Q: The target is a GntR family transcriptional regulator from Micromonospora, and the binder is a nanobody. Both are numbered sequentially along the chains shown here.

Target sequence: MPTPHYGQPRYRFIASDLRERIESGAIPPGSLLPTESALTAEYRTSRGTVRQAIAALRDDGLVATEHGRGTVAQMRSIDNPLPEGLEIETRQRTVAASTELARLFGVDVDTPLLERETIARRHEAVESVTRIYHLPTQVV

Starting nanobody, the first template: DVQLVESGGGLVQPGGSLRLSCAASESIFNVIYMAWYRQGPGEQRELVAVIFSDGIIDYADSVKGRFTISRDNAKNMVYLLMSNLRPEDTAVYYCNRNYHGPWGQGTQVTVSS

Predicted structure:
């Protein structure tokens, strides 16, 4: 018998919203996610639901839990040793700066940015997507 | 940059119906989800309905069975069909692709008893 969430679209919605925040850079790679307590208050849900959402993100490779330090948004370099069965695909393209990226970079909206997208797959299933943005004139 | 414009609100009697529209300035095929939210007088904004990129849909308990979210990918539109409206559904309704904004002007729905 499944345990109902009283009909609320909690864990899937929260995971999807956090994924959007990570992929947009609102939660940058390498930074900590808000605490479970903060997320519970923010999304007005239970701690169990927040943990389920974080678990889904972890399974997709978008976050990692560091004992005693919290949950960290992930960036995977193509130079890192690959876990067994994991395939990494990276592409670069030019995209128009969103309002938030334009503000962060100090440029106009729609300014061209270089986007590096890395997709990690296991047995054809996408486990993670990482997007890194640069100004076209910068070398990193 | 995606601009979202809500419309279709109005004054309706209890038991009535309204169809809200959310027009996007560019394709919504690649967004992770689209959602409708509402904020009543003196209340915090709450999630009403969500449609995910894989087509799964979820609703708040308070509207389940009465509201239907849908999208028209060819027109870059998201809809909220509201049926059997009640005074407690009175709110400004917003659509968004994320939980934290930025928020548009929204569209006012008023259900007068």
């Amino acid at each position: 018998m499944p345990t109902p969430h009283y009909g609320q679209p909690r864990y899937r919605f929260i995971a999807s919203d956090l994924r959007e925040r990570i992929e947009s850079g609102a939660i940058p790679p390498g930074s900590l996610l808000p605490t479970e307590s903060a997320l519970t208050a923010e999304y007005r849900t239970s701690r169990g639901t927040v943990r389920q959402a974080i678990a889904a993100l972890r399974d997709d490779g978008l976050v990692a839990t560091e004992h005693g330090r919290g949950t960290v948004a992930q960036m995977r370099s193509i130079d890192n040793p690959l876990p067994e069965g994991l395939e990494i695909e990276t592409r670069q393209r030019t995209v128009a700066a969103s309002t938030e990226l334009a503000r962060l970079f100090g440029v106009d909206v729609d300014t061209p940015l270089l986007e590096r997208e890395t997709i990690a797959r296991r047995h054809e299933a996408v486990e993670s997507v990482t997007r890194i943005y640069h100004l076209p004139t910068q070398v990193v | 940059d995606v601009q979202l414009v809500e419309s279709g609100g109005g004054l309706v009697q209890p038991g009535g119906s309204l169809r809200l529209s959310c027009a996007a300035s560019e394709s919504i095929f690649n967004v992770i989800y689209m959602a409708w939210y509402r904020q009543g007088p003196g209340e915090q904004r709450e999630l009403v309905a969500v449609i995910f990129s894989d087509g799964i849909i979820d609703y708040a308990d308070s509207v389940k069975g009465r509201f239907t979210i849908s999208r028209d990918n060819a027109k870059n539109m998201v809809y909220l069909l509201m049926s059997n409206l009640r005074p407690e559904d009175t709110a400004v309704y917003y659509c968004n692709r994320n939980y934290h904004g930025p928020w548009g002007q929204g569209t006012q729905v008023t259900v007068s008893s």

The structures and rankings discussed here are all computed: they give a model's opinion of each interface, and no laboratory has tested them. The first variant is Y59I/Y99W, with one edit in CDR2 and one in CDR3. How does it compare with the starting design?

A: It is superior by the score, so both edits enter the template. In the starting design, binder Y99 packs against target F13 and Y43, its side chain hydrogen-bonds to the backbone of E42, and its own backbone hydrogen-bonds to D17. W99 keeps all of that and adds packing on target R44. Position 59 touches the target only lightly, first at G7 and P9 as tyrosine, then at R10 as isoleucine. The binding pose shifts, and framework Q44 loses its hydrogen bond to R44. The larger aromatic surface of W99 probably helps, but the two edits are not separated.

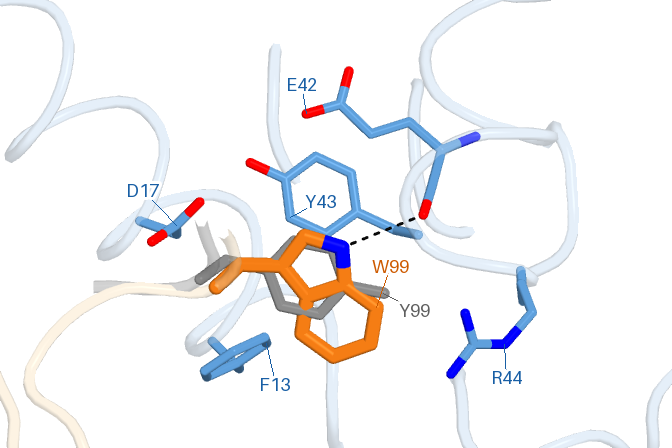
Close-up of Y99W, with the old side chain in gray, the new one in orange and target residues F13, D17, E42, Y43 and R44 in blue. Each close-up shows one of several predicted models, with close polar atoms joined by dashes; the discussion ignores those that don't recur across predictions.

Q: Next is V50T/F52M, two CDR2 edits on that template. What happens?

A: This variant is far inferior by the score, and the template stands. Before the edits, V50 packs on target F13, while F52 covers R12, F13 and S16, all on a helix. Afterwards the model offers no binding arrangement it trusts, so there are no new contacts to read. Both edits alter side chains that rest on F13: threonine is more polar than valine, and methionine lacks the aromatic ring of phenylalanine. Either change could plausibly weaken this greasy patch, and the result does not say which matters more.

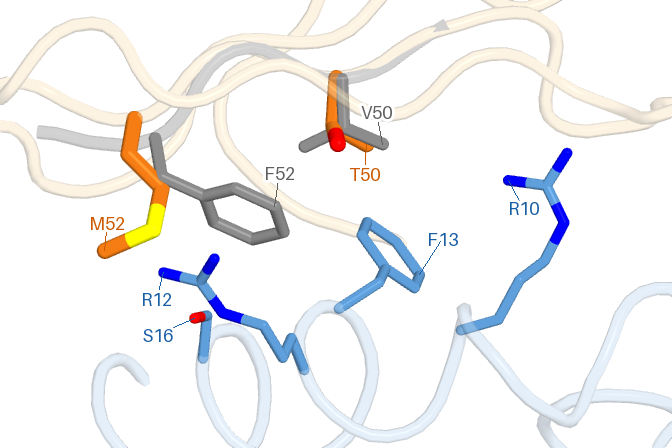
Close-up of F52M and V50T, with the variant laid onto the earlier design's pose and target residues R10, R12, F13 and S16 drawn.

Q: Consider Y33N/I56D, which pairs a CDR1 edit with a CDR2 edit. Does it improve on the template?

A: No, it underperforms in silico, and neither edit is kept. Y33 packs on target F13, S16 and D17 and hydrogen-bonds to D17; N33 only grazes S16. At position 56, isoleucine packs on R12, whereas aspartate forms a salt bridge with it. The pose also moves: H100 gains a hydrogen bond to D17, but I32 loses its packing on S16, R19 and E20. The small, non-aromatic N33 may leave too much surface uncovered for the new salt bridge to repay, though the edits are tested only together.

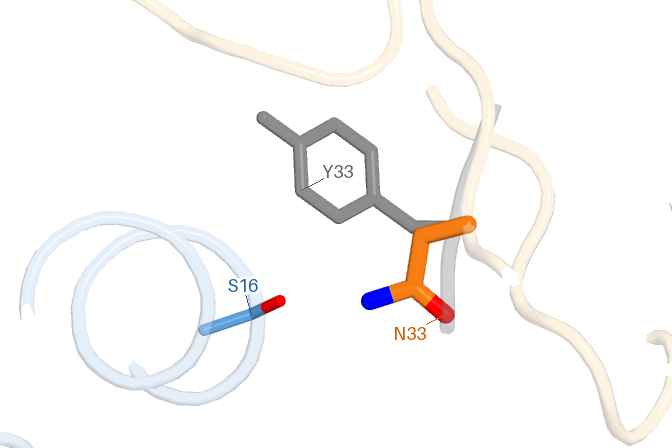
Close-up of Y33N, with the old binder laid onto the new pose and target residue S16 drawn.

Q: What about F52D/R97S, in CDR2 and CDR3?

A: It is expected to reduce affinity sharply, so the template is unchanged. F52 supplies packing on target R12, F13 and S16, and R97 makes a salt bridge with E20. With both replaced, the model has no dependable pose. A likely reason is that D52 puts a charge where an aromatic ring met F13, while S97 cannot carry the positive charge that pairs with E20. How the damage divides between them is unknown.

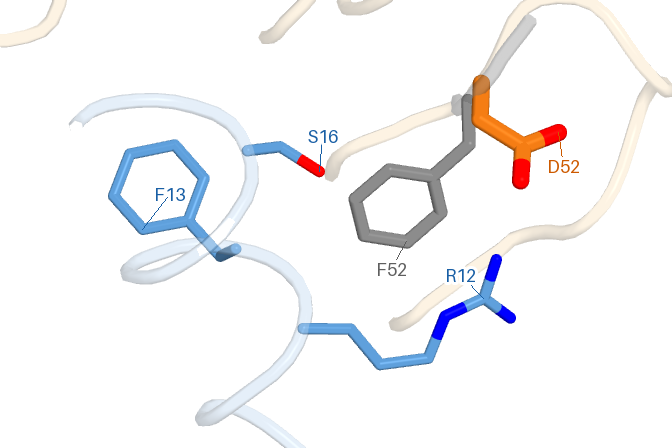
Close-up of F52D, with the variant laid onto the earlier design's pose and target residues R12, F13 and S16 drawn.

Q: Now I56E by itself, in CDR2. Is glutamate useful here?

A: It outperforms the template in silico, and E56 is carried forward. I56 merely packs on target R12; E56 forms a salt bridge with it, and the pose shifts somewhat. Opposite charges offer a sensible explanation, since an acid suits an arginine better than a greasy side chain does. D56 makes the same kind of contact in the Y33N/I56D variant, which suggests that the acid at 56 is not what holds that variant back.

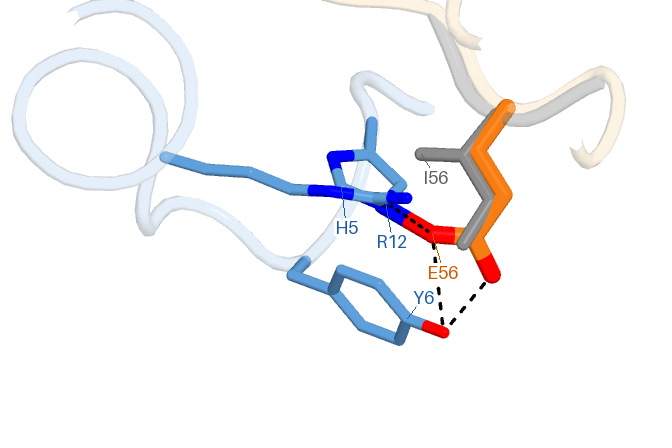
Close-up of I56E, with the old binder laid onto the new pose and target residues H5, Y6 and R12 drawn.

Q: One position along in CDR2, how does I57S fare?

A: It is level with the template by the score, so I57 stays. Neither isoleucine nor serine holds a steady contact with the target, although the pose shifts. With no lasting contact to gain or lose, a polar side chain seems to be tolerated here as well as a greasy one.

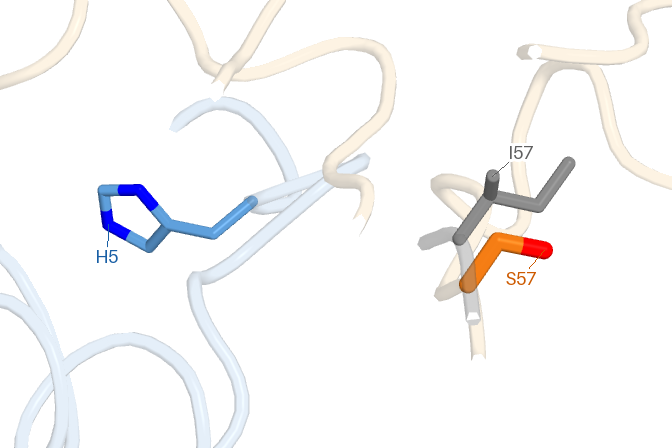
Close-up of I57S, with target residue H5 drawn.

Q: D58S/R97T combines edits in CDR2 and CDR3. What is predicted?

A: A large loss: the variant is far inferior by the score and is set aside. D58 packs on target P9, and R97 forms the salt bridge with E20. The edited binder gets no placement the model can vouch for. Threonine is neutral, so the charge pairing with E20 cannot survive, which may be a substantial part of the loss. The contribution of D58S remains unresolved.

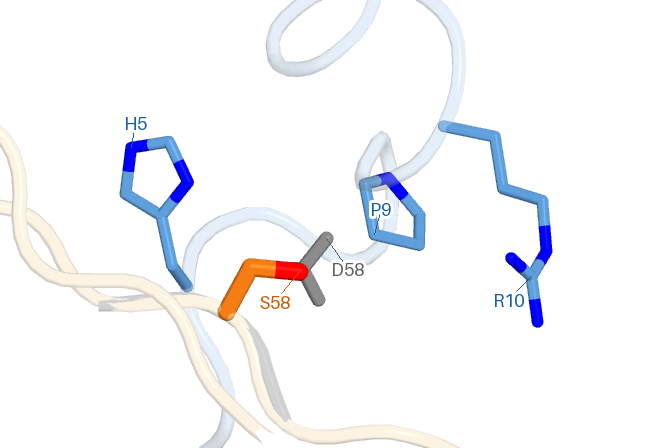
Close-up of D58S, with the variant laid onto the earlier design's pose and target residues H5, P9 and R10 drawn.

Q: Does Y33K/F52M, changing CDR1 and CDR2 together, suit the target?

A: The prediction is strongly against it; affinity is expected to fall a long way, and the template stays put. Y33 brings packing on F13, S16 and D17 plus a hydrogen bond to D17, and F52 packs on R12, F13 and S16. Both aromatic rings disappear at once, and the model cannot settle on how the binder docks. Lysine's positive charge might have been expected to suit D17, but any such attraction evidently does not rescue the pair.

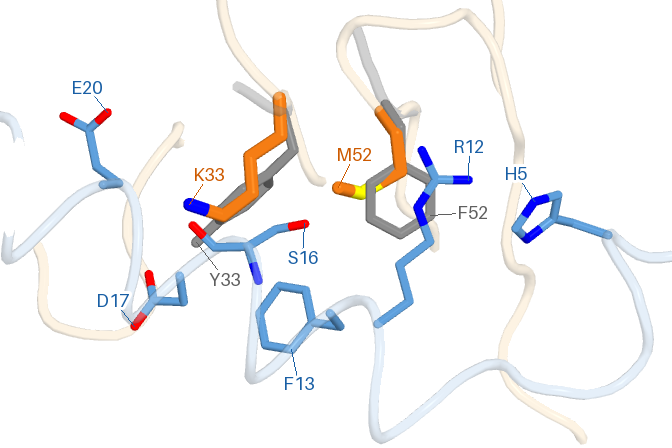
Close-up of Y33K and F52M, with the variant laid onto the earlier design's pose and target residues H5, R12, F13, S16, D17 and E20 drawn.

Q: F52W keeps an aromatic ring at position 52. Is that enough?

A: It is not; this single edit underperforms by a wide margin in silico, and F52 remains. Phenylalanine packs on target R12, F13 and S16, but with tryptophan the predicted pose is no longer reliable. Tryptophan is considerably bulkier, so the space around position 52 may be too tight for it. The contacts themselves cannot confirm this.

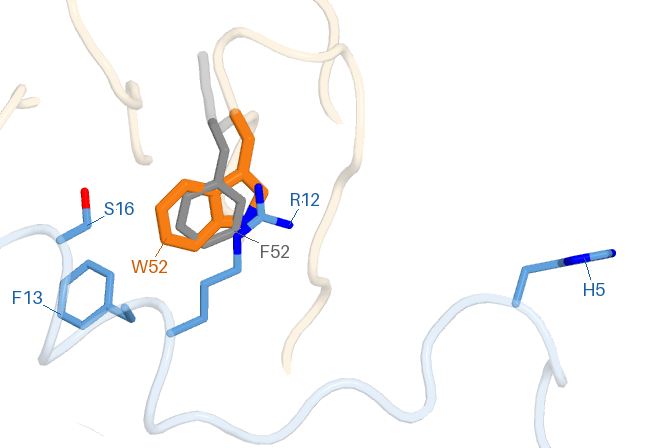
Close-up of F52W, with target residues H5, R12, F13 and S16 drawn.

Q: And Y33W, the equivalent swap in CDR1?

A: It is also far inferior by the score, and Y33 is retained. Y33 both packs on target F13, S16 and D17 and hydrogen-bonds to D17. Once tryptophan replaces it, the model loses confidence in where the binder sits. Aromaticity alone therefore appears insufficient at this position; the extra bulk may be a problem, but no contact shows it directly.

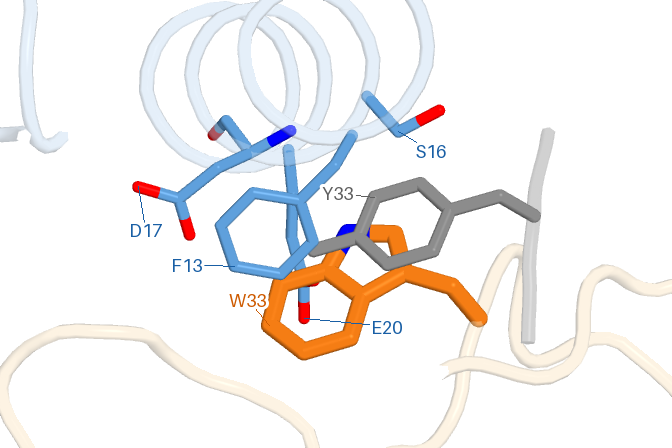
Close-up of Y33W, with target residues F13, S16, D17 and E20 drawn.

Q: With R12 nearby, could an acid work at position 52, as in F52E?

A: Not according to the prediction: affinity is expected to drop heavily, and the edit is rejected. F52 packs on R12, but also on F13 and S16. Glutamate could in principle attract R12, yet no trustworthy pose emerges. The probable cost is placing a charge against the greasy surface of F13. Position 56 accepts this same residue, so the neighborhood of R12 is not uniform.

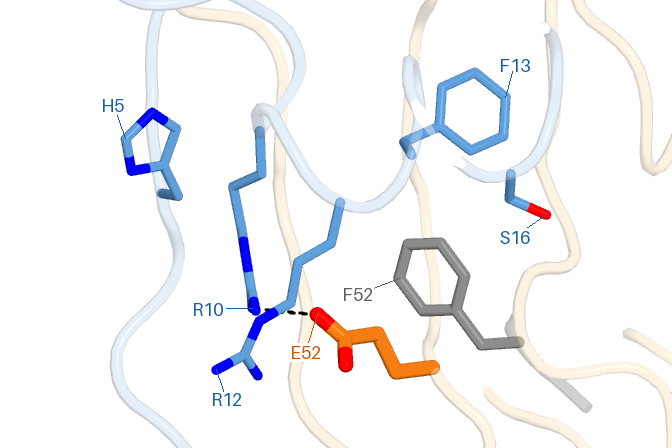
Close-up of F52E, with target residues H5, R10, R12, F13 and S16 drawn.

Q: F52S/W99V trims a side chain in CDR2 and another in CDR3. What follows?

A: The variant is much worse than the template by the score, which stays as it is. F52 packs on R12, F13 and S16. W99 packs on F13, Y43 and R44, with its side chain hydrogen-bonded to the backbone of E42 and its backbone to D17. After the edits, the docking is too uncertain to interpret. Two aromatic surfaces give way to small side chains, and valine cannot make W99's side-chain hydrogen bond. That plausibly explains the fall, without isolating either edit.

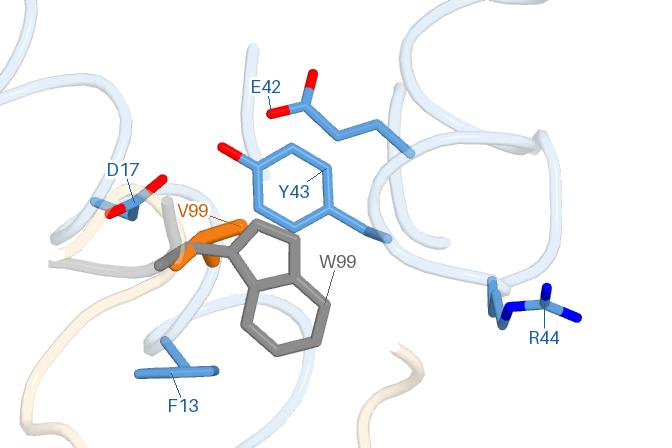
Close-up of W99V, with target residues F13, D17, E42, Y43 and R44 drawn.

Q: Y33D/R97K puts an acid in CDR1 but keeps a positive charge in CDR3. Does that balance out?

A: It does not; the variant is far inferior in silico, and both original residues stay. Y33 packs on F13, S16 and D17 and hydrogen-bonds to D17, while R97 pairs with E20. The edits leave the model without a convincing interface. D33 would bring a negative charge close to target D17, a likely source of repulsion. Whether K97 could replace R97 on its own is left open.

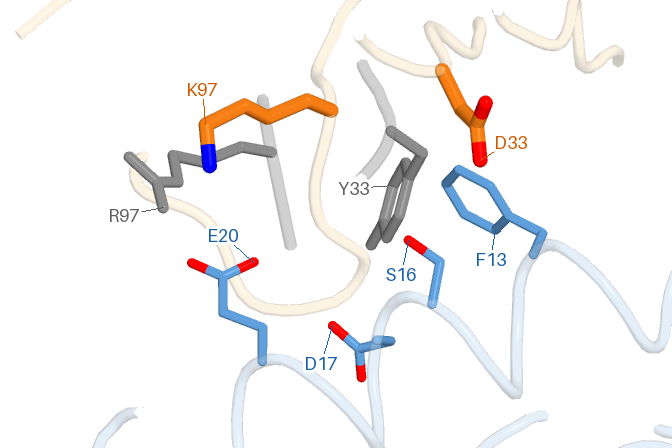
Close-up of Y33D and R97K, with target residues F13, S16, D17 and E20 drawn.

Q: Next, F52Y/N98T, with edits in CDR2 and CDR3. Better or worse?

A: Better: the variant is expected to enhance affinity, and both edits join the template. Y52 preserves the packing on R12, F13 and S16, and its side chain adds a hydrogen bond to the backbone of F13. At 98, asparagine lightly touches D17, while threonine lightly touches D17 and E20. The tyrosine keeps the ring and adds a polar group that finds a partner, so it is the likelier contributor, but N98T is not tested apart from it.

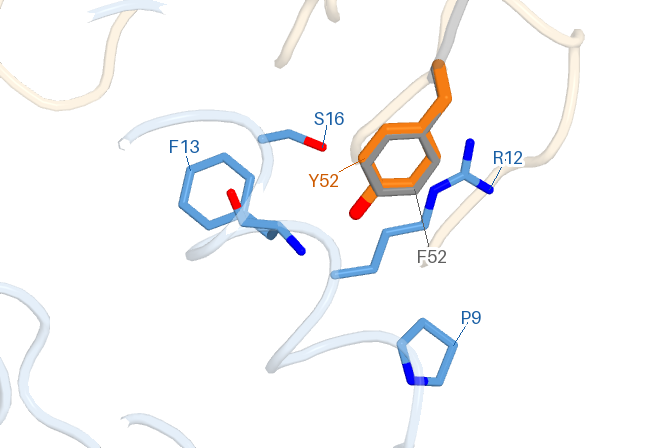
Close-up of F52Y, with the old binder laid onto the new pose and target residues P9, R12, F13 and S16 drawn.

Q: Starting from that template, what does Y52T do?

A: It is far inferior by the score, and Y52 stays. T52 packs only on target P9, giving up R12, F13, S16 and the hydrogen bond to F13's backbone. The pose shifts: A35 now packs on F13, V50 on P9, and the backbone of I59 hydrogen-bonds to R10. Meanwhile I32 loses S16, R19 and E20. The small threonine probably cannot fill the aromatic ring's place, and the new contacts do not compensate.

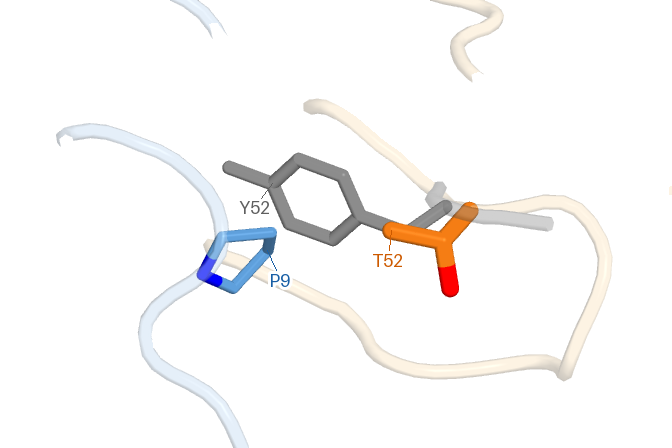
Close-up of Y52T, with the old binder laid onto the new pose and target residue P9 drawn.

Q: Which design leads overall, and what does it teach about this target?

A: The best is the template carrying F52Y, I56E, Y59I, N98T and Y99W. It is far superior to the starting design by the score, though its predicted interface is only moderately confident.

Final nanobody: DVQLVESGGGLVQPGGSLRLSCAASESIFNVIYMAWYRQGPGEQRELVAVIYSDGEIDIADSVKGRFTISRDNAKNMVYLLMSNLRPEDTAVYYCNRTWHGPWGQGTQVTVSS

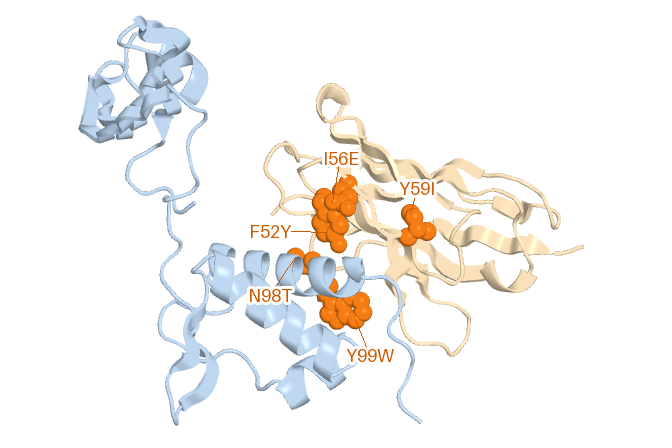
The whole final complex, with the target in pale blue, the binder in pale orange and the side chains that differ from the start as orange spheres.

The predictions favor a binder that surrounds target F13 with aromatic and greasy side chains, then pairs charges around it. Position 52 wants a ring of moderate size: tyrosine is best, phenylalanine serves, and tryptophan, acids and small side chains should be avoided. M52 also fails, though only alongside other edits. Position 33 favors tyrosine, which combines packing with a hydrogen bond to D17; tryptophan fails alone, and asparagine, lysine and aspartate fail in combinations. Position 99 favors a large aromatic, probably tryptophan over tyrosine.

For charge, an acid at 56 suits R12, with the clearest support for glutamate, and D54 also forms a salt bridge with R12 but is never varied. R97 pairs with E20, and every variant that replaces it does badly, always with a second edit present. V50, Y37 and L47 add packing on F13; keeping them greasy or aromatic is sensible, but largely untested. Position 57 looks free to vary, at least to serine.